# A minibinder against an HNH nuclease domain-containing protein

Target sequence: MGDTEAERAQKVRIGQDRFRVAVMDYWNRTCPFTGVVEPQLLRASHIIPWADCESDQERLNVHNGLLLSSLWDAAFDSGLVTFDDLGNAIASPSLGKSARLALALEKAPPLQLVDEQRSRLAWHRSEIWVAD

Starting binder sequence: GSLSPYERMMAFLEEKMEEYEEEGNEEHYEAYKEVYELLEENEEESIRVAEMLVEGGPNADYEAVFDYMEENGADLARYALLQVLADALN

Here is the predicted structure of the unmutated complex.
């Protein structure tokens, strides 16, 4: 027997809140690209989106998260930016000049990755990133 | 002697709670407190979890840890904080 709809929704919200706390600490409460530290401007971004995860273990896996400022989060989540195995940002051909400048893509340092993040980013490059 | 994996895990959580209490960060404080209380209330299972995390080091098998916790009724919503803890233990 499953939980009621309200109880299930509360468990999801609690899990998302805890995921955010963990991702914040994992990335030292700082966006690696902008140096932004204000929590209001930081997002715990899922590499494999919440809806595409096959299990709650994956949804709550800290290696399925990046800590990104709001603009970087939006660019990554929409597939306008992804990352290679060395952590270098890859811009979609669809990402216009103004957005590239706003993200400071030419100066973006590589992410420091572990293998669990690399495998998830390979999925993101394959399934989310906008190649055209 | 040295602290057991479980003792290191609990000491780390206490340190994080103290850090966030001093900063006045109630949200993070409560998140770590909830994990601490969960692990303390489930000591036998949590000893095994801590051992799995330390034995694996940087390459800990988080899928096996999550499977163990799920099989023993642990609250999955707190797993992300346990992974941060695992990184701190190694």
């Amino acid at each position: 027997m499953g939980d009621t709809e309200a109880e299930r929704a509360q468990k999801v919200r609690i899990g998302q809140d805890r995921f955010r706390v963990a991702v914040m600490d994992y990335w030292n409460r700082t966006c690696p690209f902008t140096g932004v530290v204000e929590p209001q401007l930081l997002r715990a971004s899922h590499i494999i989106p919440w809806a595409d995860c096959e299990s709650d273990q994956e949804r709550l896996n800290v290696h399925n998260g990046l800590l990104l400022s709001s603009l970087w989060d939006a660019a990554f989540d929409s597939g306008l930016v992804t990352f290679d195995d060395l952590g270098n940002a890859i811009a979609s051909p669809s990402l216009g000049k103004s957005a590239r400048l706003a993200l400071a893509l030419e100066k973006a340092p590589p992410l420091q990755l572990v293998d669990e993040q690399r495998s998830r980013l390979a999925w993101h490059r394959s399934e989310i990133w906008v190649a055209d | 002697g040295s602290l057991s994996p479980y003792e290191r895990m609990m000491a780390f959580l206490e340190e994080k709670m103290e850090e966030y209490e001093e900063e006045g960060n109630e949200e993070h404080y409560e998140a770590y407190k909830e994990v601490y209380e969960l692990l303390e209330e489930n000591e036998e299972e949590s000893i095994r979890v801590a051992e799995m995390l330390v034995e694996g080091g940087p390459n800990a098998d988080y899928e096996a840890v999550f499977d163990y916790m799920e099989e023993n009724g642990a609250d999955l919503a707190r797993y992300a904080l346990l992974q941060v803890l695992a990184d701190a233990l190694n």

The target comes from Alphaproteobacteria, and the sequence may represent one domain of it. The 90-residue binder faces a largely helical site, where the target's Phe19, Val21 and Ala22 offer nonpolar surface among the charged Arg18, Asp25 and Arg29. A second target stretch runs from Gln57 to His63. All structures and binding outcomes here are computed, not measured. Each round mutates the current lead, the best design so far, and is compared with it.

## Helices 1, 2 and 5 at the interface

Round 1 mutates Leu13 to Ser in helix 1 and Tyr79 to Phe in helix 5. Leu13 has no steady target contact, and Tyr79 only grazes target Gln57. Predicted affinity increases greatly, and both mutations are kept. Ser13 also lacks contacts, but Phe79 packs on target Leu60, while binder Phe66 gains target Asp56 and Leu60 and binder Ala80 gains target Val62. Losing the hydroxyl may suit this nonpolar spot, although neither mutation is tested alone.

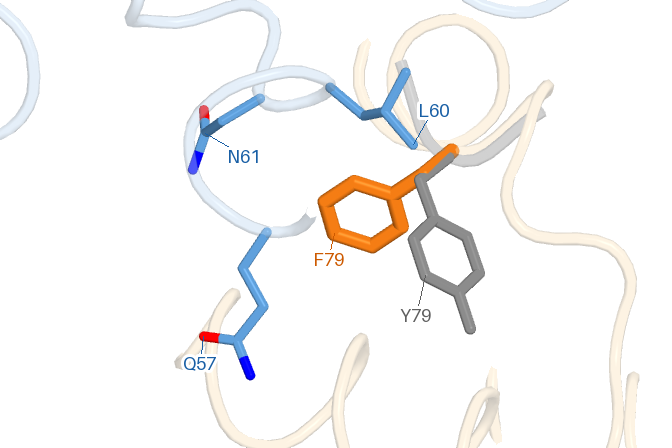
Tyr79 to Phe near target Gln57, Leu60 and Asn61, with the old side chain gray, the new one orange and target residues blue. These views use one predicted model apiece and draw its polar contacts as dashes; the text counts only contacts that most of the models share.

Round 2 changes Glu23 to Gln and Ala31 to Val. Glu23 forms a salt bridge with target Arg29, and Ala31, in helix 2, rests on target Arg18 and Val21. Predicted binding is much weaker. Gln23 hardly reaches the arginine, and Val31 retains both partners. Binder Lys16 loses its salt bridge to target Asp25, and binder Ala80 leaves target Phe19, suggesting that the branched valine may wedge the surfaces apart.

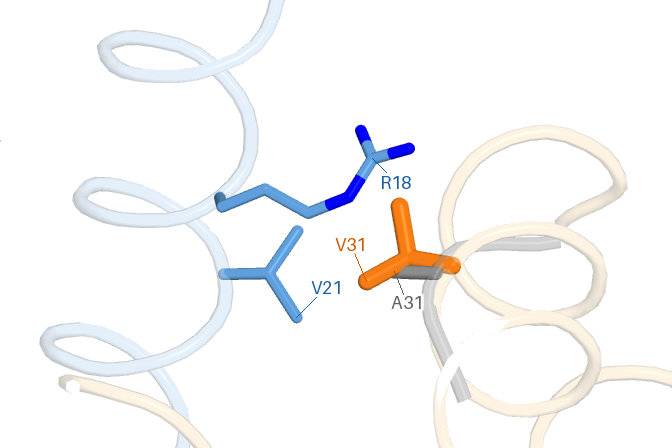
Ala31 to Val beside target Arg18 and Val21.

In round 3, Glu19 to Gln and Glu34 to Arg replace the salt-bridge partners of target Arg29 and Arg18, respectively. The modelled interface deteriorates sharply. The binder adopts a different pose, with Gln19 out of steady contact and Arg34 hydrogen-bonding to the backbone of target Asp25 and Tyr26. A positive charge facing target Arg18 plausibly disfavors the earlier pose, though both bridges are removed together.

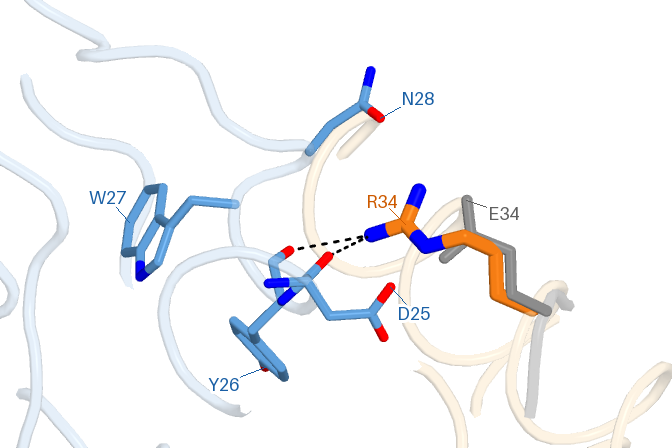
Glu34 to Arg near target Asp25, Tyr26, Trp27 and Asn28, with the old binder laid onto the new pose.

Round 4 pairs Glu23 to Asp, shortening a partner of target Arg29, with Glu27 to Met, removing a negative charge near target Asp17. The variant is predicted to bind more weakly. Asp23 has no steady contact, and Met27 packs on target Val21. Binder Ala80 loses its backbone hydrogen bond to target Leu60, so a shift in seating may outweigh the relieved repulsion.

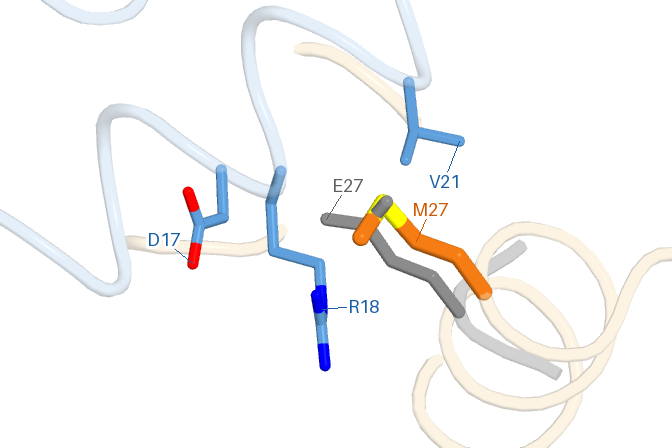
Glu27 to Met near target Asp17, Arg18 and Val21.

Round 5 tests Glu23 to Thr alone, again at the salt bridge to target Arg29. Predicted affinity is about the same, and the lead stands. Thr23 makes no steady contact, while binder Glu27 gains target Val21 and binder Phe79 gains target Asn61. This bridge appears dispensable, which casts suspicion on the accompanying mutations in rounds 2 and 4.

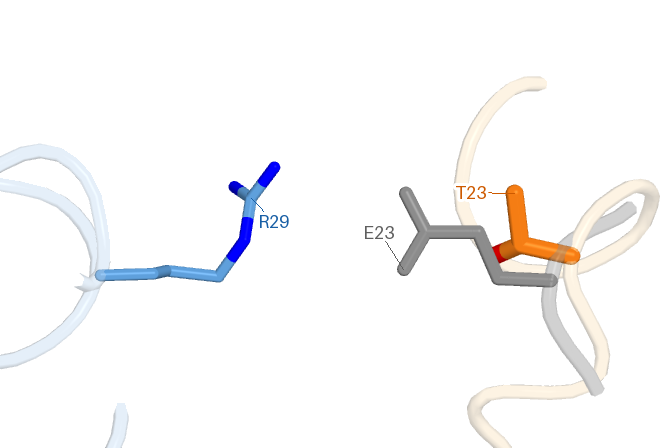
Glu23 to Thr opposite target Arg29.

## Helix 4 and the surface around target Val21

Round 6 combines Glu19 to Ala with Phe66 to Leu. Glu19 pairs with target Arg29, and Phe66, in helix 4, spans target Asp56, Gln57 and Leu60. The combination is predicted to diminish binding greatly. Ala19 loses the bridge, Leu66 retains only target Gln57, and binder Ala80 loses its backbone hydrogen bond. Leucine probably covers too little of this surface, but its effect is not isolated.

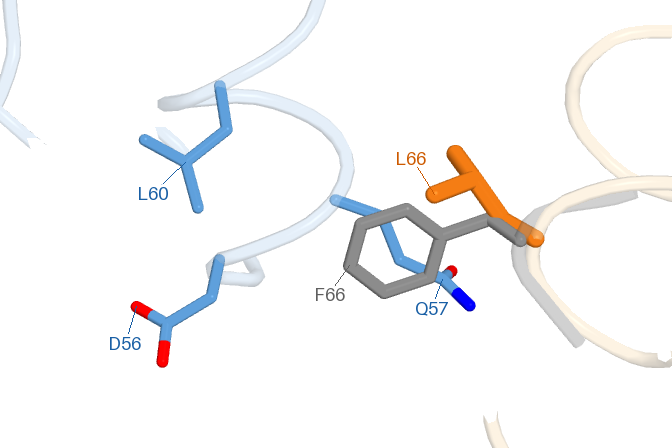
Phe66 to Leu against target Asp56, Gln57 and Leu60.

Round 7 mutates Ala31 to His, where a methyl group meets target Arg18 and Val21. Predicted affinity decreases steeply, and no reliable binding pose emerges. Together with the valine variant, this suggests there is room for only a small side chain.

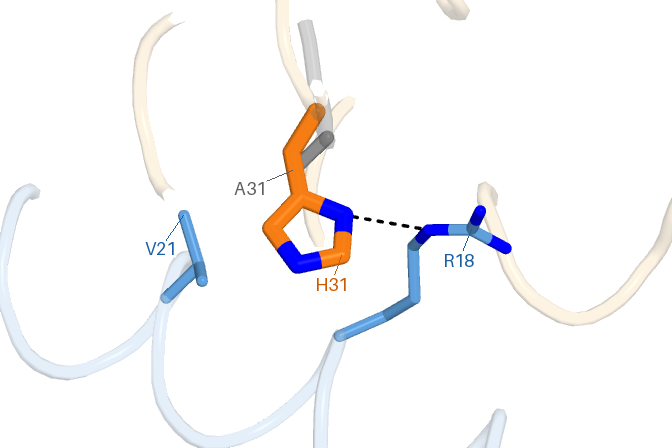
Ala31 to His beside target Arg18 and Val21.

Round 8 brings Glu23 to Ile and Leu81 to Trp. Glu23 bridges to target Arg29, and Leu81, in helix 5, lies against target Arg18, Val21 and Ala22. Predicted binding is far weaker. The complex cannot be modelled confidently. Since position 23 tolerates threonine, crowding by the large indole ring is the likelier cause.

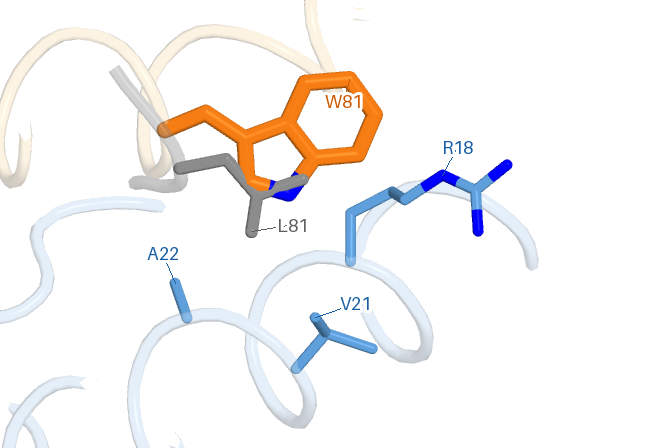
Leu81 to Trp near target Arg18, Val21 and Ala22.

## The loop before helix 5 and the contacts around target Asp25

Round 9 changes Asp67 to Glu in helix 4 and Leu76 to Pro in the loop. In the current lead, Asp67 has no steady contact and Leu76 just brushes target Leu60. The modelled interface improves, and both mutations are carried forward. Neither position gains contacts, but binder Glu27 trades its proximity to target Asp17 for packing on target Val21, and binder Phe79 packs on target Asn61. Proline may stiffen the loop, though the contacts do not establish a cause.

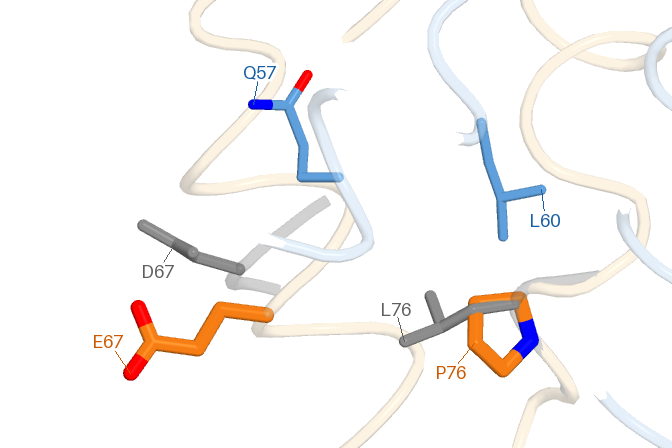
Leu76 to Pro and Asp67 to Glu near target Gln57 and Leu60.

Round 10 makes Lys16 to Pro and Pro76 to Ala. Lys16, in helix 1, forms a salt bridge with target Asp25, and Pro76 grazes target Leu60. Predicted affinity decreases. Pro16 has no steady contact, Ala76 still grazes the leucine, and binder Phe79 adds packing on target Gln57 and Leu60. The lost bridge, a proline disturbing helix 1 or a looser loop could each contribute.

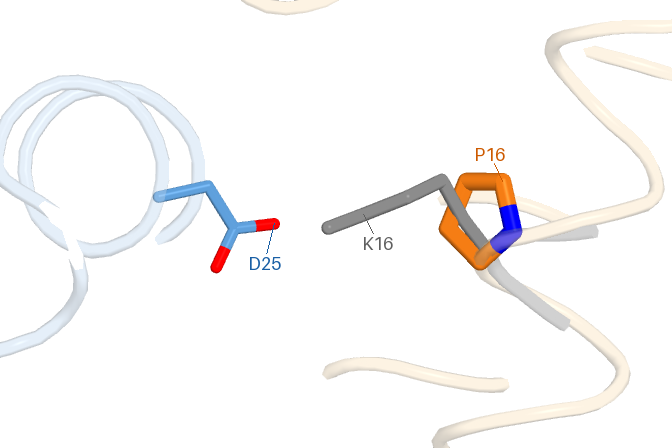
Lys16 to Pro opposite target Asp25.

Round 11 mutates His28 to Lys, at a helix 2 position that packs on target Val21. The design is predicted to bind much more weakly. Lys28 packs on target Val21 and Met24 but brings its charge close to target Arg29. Binder Glu27 loses target Val21, while binder Glu63 gains target Gln57. Repulsion from the arginine probably outweighs the added packing.

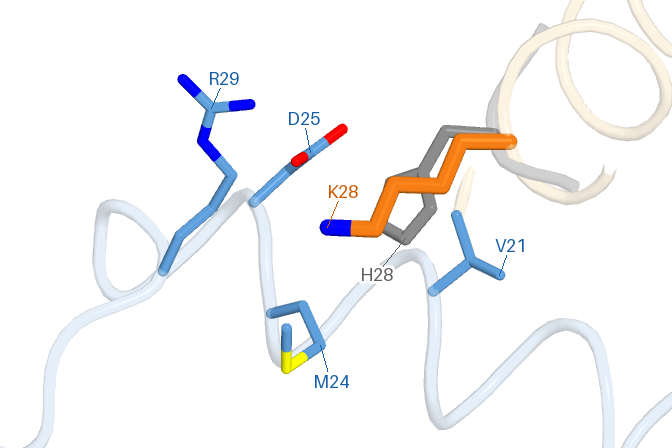
His28 to Lys among target Val21, Met24, Asp25 and Arg29.

In round 12, Tyr32 to Phe removes the hydroxyl from a residue that both packs on and hydrogen-bonds to target Asp25. Predicted binding is essentially unchanged, and the mutation is not kept. Phe32 preserves the packing, and binder Lys16 and Val84 pack on the aspartate in place of binder Tyr20. The hydrogen bond therefore seems optional.

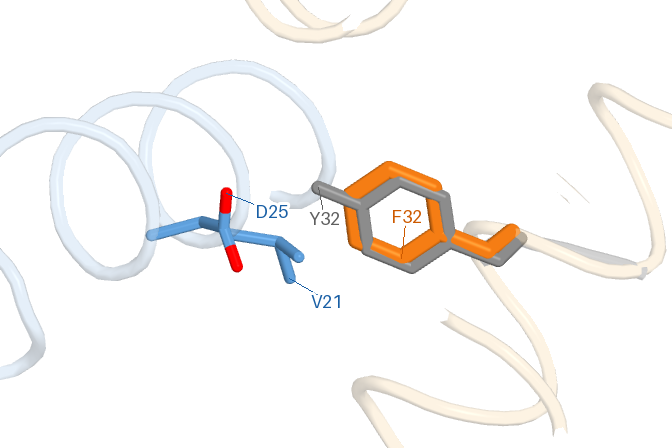
Tyr32 to Phe near target Val21 and Asp25.

Round 13 replaces two aromatic residues, with Tyr32 to Gly at target Asp25 and Phe79 to Leu at target Asn61. The modelled interface deteriorates severely, leaving no dependable pose. Glycine removes the packing that phenylalanine preserved and may destabilize helix 2, but Leu79 could share responsibility.

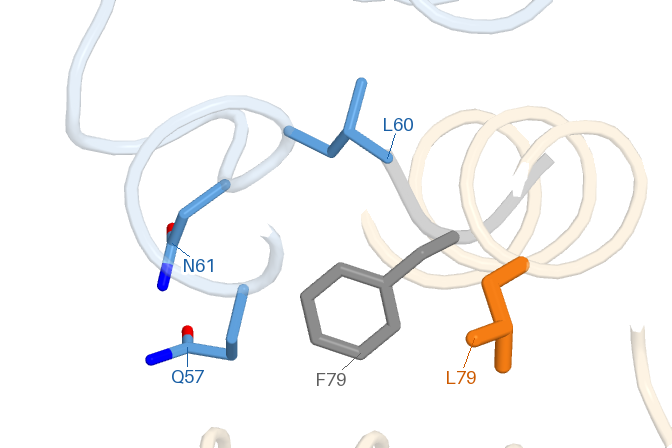
Phe79 to Leu near target Gln57, Leu60 and Asn61, with the variant laid onto the earlier design's pose.

## Polar contacts and the surrounding helices

Round 14 returns to the bridge with target Arg29 through Glu23 to Pro. Predicted affinity holds roughly steady, so the lead is retained. Pro23 has no steady contact, and binder Tyr20 now hydrogen-bonds to the arginine, perhaps compensating. As with threonine, the acid proves replaceable in the model.

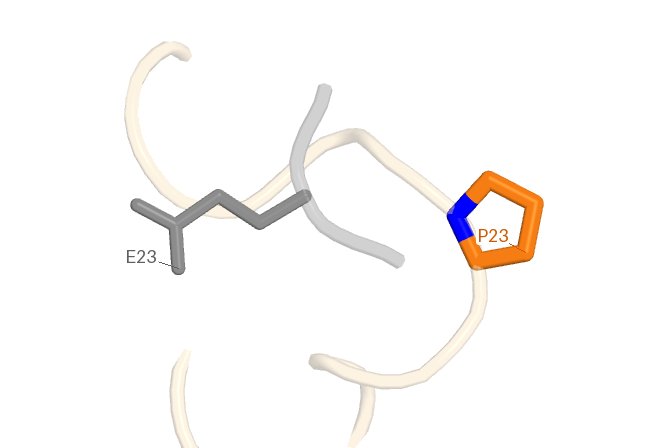
Glu23 to Pro, with the old binder laid onto the new pose and no target residue close enough to draw.

Round 15 combines His28 to Trp with Gln83 to Leu. His28 rests on target Val21. Gln83, in helix 5, packs on target Asn61 and Val62, hydrogen-bonding to the former and to the latter's backbone. Predicted binding is much weaker, and the binder's placement becomes uncertain. Leucine cannot supply those hydrogen bonds and tryptophan may be too bulky, so either could be responsible.

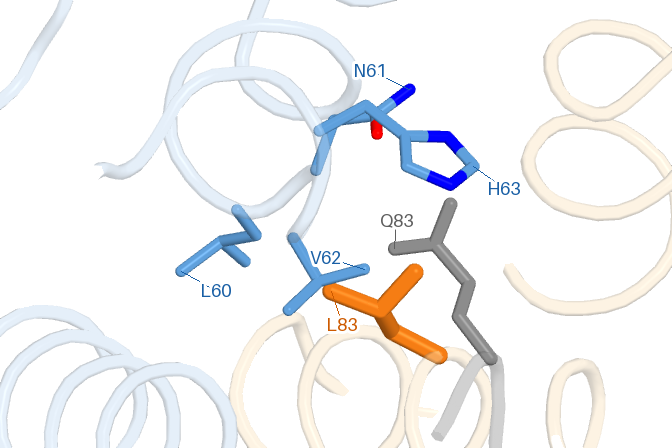
Gln83 to Leu near target Leu60, Asn61, Val62 and His63, with the variant laid onto the earlier design's pose.

Round 16 mutates Ser46 to Met in helix 3, where the serine has no steady target contact. This mutation is predicted to boost binding and joins the lead. Met46 also makes no steady contact, while binder Arg78 gains packing on target Arg18 and binder Phe79 loses target Asn61. These shifts do not clearly explain the gain, but methionine favors helices more than serine does and may steady the fold.

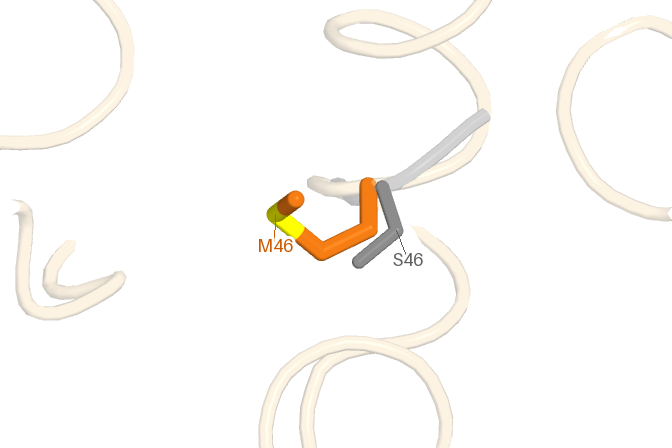
Ser46 to Met, with no target residue close enough to draw.

Round 17 makes Glu19 to Asp and Glu30 to Leu. Glu19 bridges to target Arg29, and Glu30, in helix 2, only skims target Arg18. Predicted affinity is about level, and neither mutation is kept. Asp19 loses the bridge, and Leu30 remains marginal. This points toward positions 34 and 66 as the costlier changes in rounds 3 and 6, although aspartate, unlike the earlier replacements at position 19, retains the negative charge.

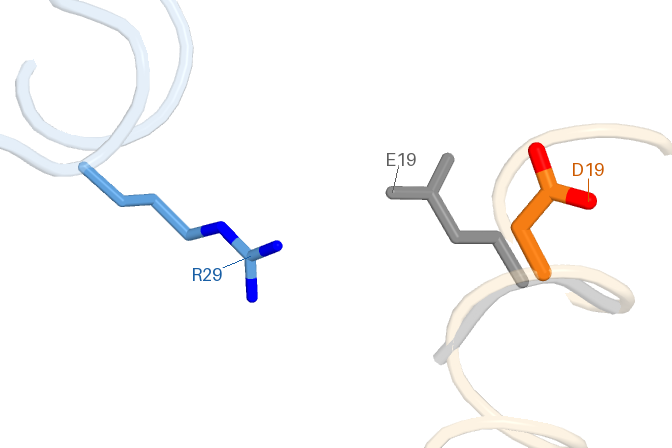
Glu19 to Asp opposite target Arg29.

Round 18 tests Glu30 to Met alone, at the same slight contact with target Arg18. The modelled interface is much the same, and the lead stays. Met30 hardly touches the arginine either, suggesting that this position is too peripheral to matter much.

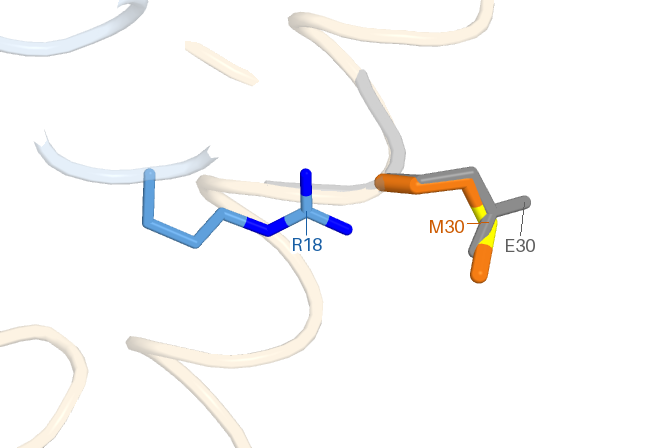
Glu30 to Met near target Arg18.

## The resulting design and what the target favors

The best design is that of round 16, carrying Leu13 to Ser, Ser46 to Met, Asp67 to Glu, Leu76 to Pro and Tyr79 to Phe. It is predicted to bind far more tightly than the starting binder, with a confidently modelled interface.

Final binder sequence: GSLSPYERMMAFSEEKMEEYEEEGNEEHYEAYKEVYELLEENEEEMIRVAEMLVEGGPNADYEAVFEYMEENGADPARFALLQVLADALN

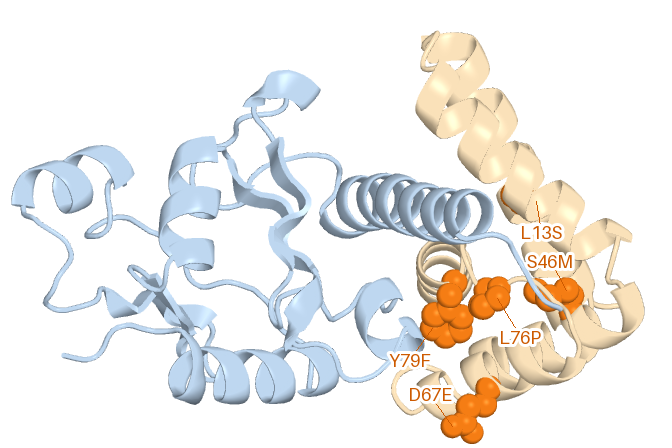
The final complex, with the target pale blue, the binder pale orange and side chains that differ from the start shown as orange spheres.

The predictions favor a close fit over target Arg18, Val21 and Ala22, supplied by the binder's small Ala31, His28 and the medium-sized Leu81. They also favor aromatic rings at binder position 32, against target Asp25, and position 66, across target Asp56, Gln57 and Leu60. Binder Ala80 and Gln83 supply hydrogen bonds to the target's Leu60 to Val62 stretch, while binder Lys16 and Glu34 complement target Asp25 and Arg18. Much of this evidence comes from paired mutations, and the clearest single results concern positions 28 and 31.

Binder positions 23 and 30 appear permissive, and the individual salt bridges to target Arg29 look expendable. The mutations that accompany predicted gains end with little direct target contact, so the supporting fold may also deserve attention. The predictions argue against added bulk at position 31 and probably 81, positive charge at position 28 and probably 34, and removing the rings at positions 32 and 66.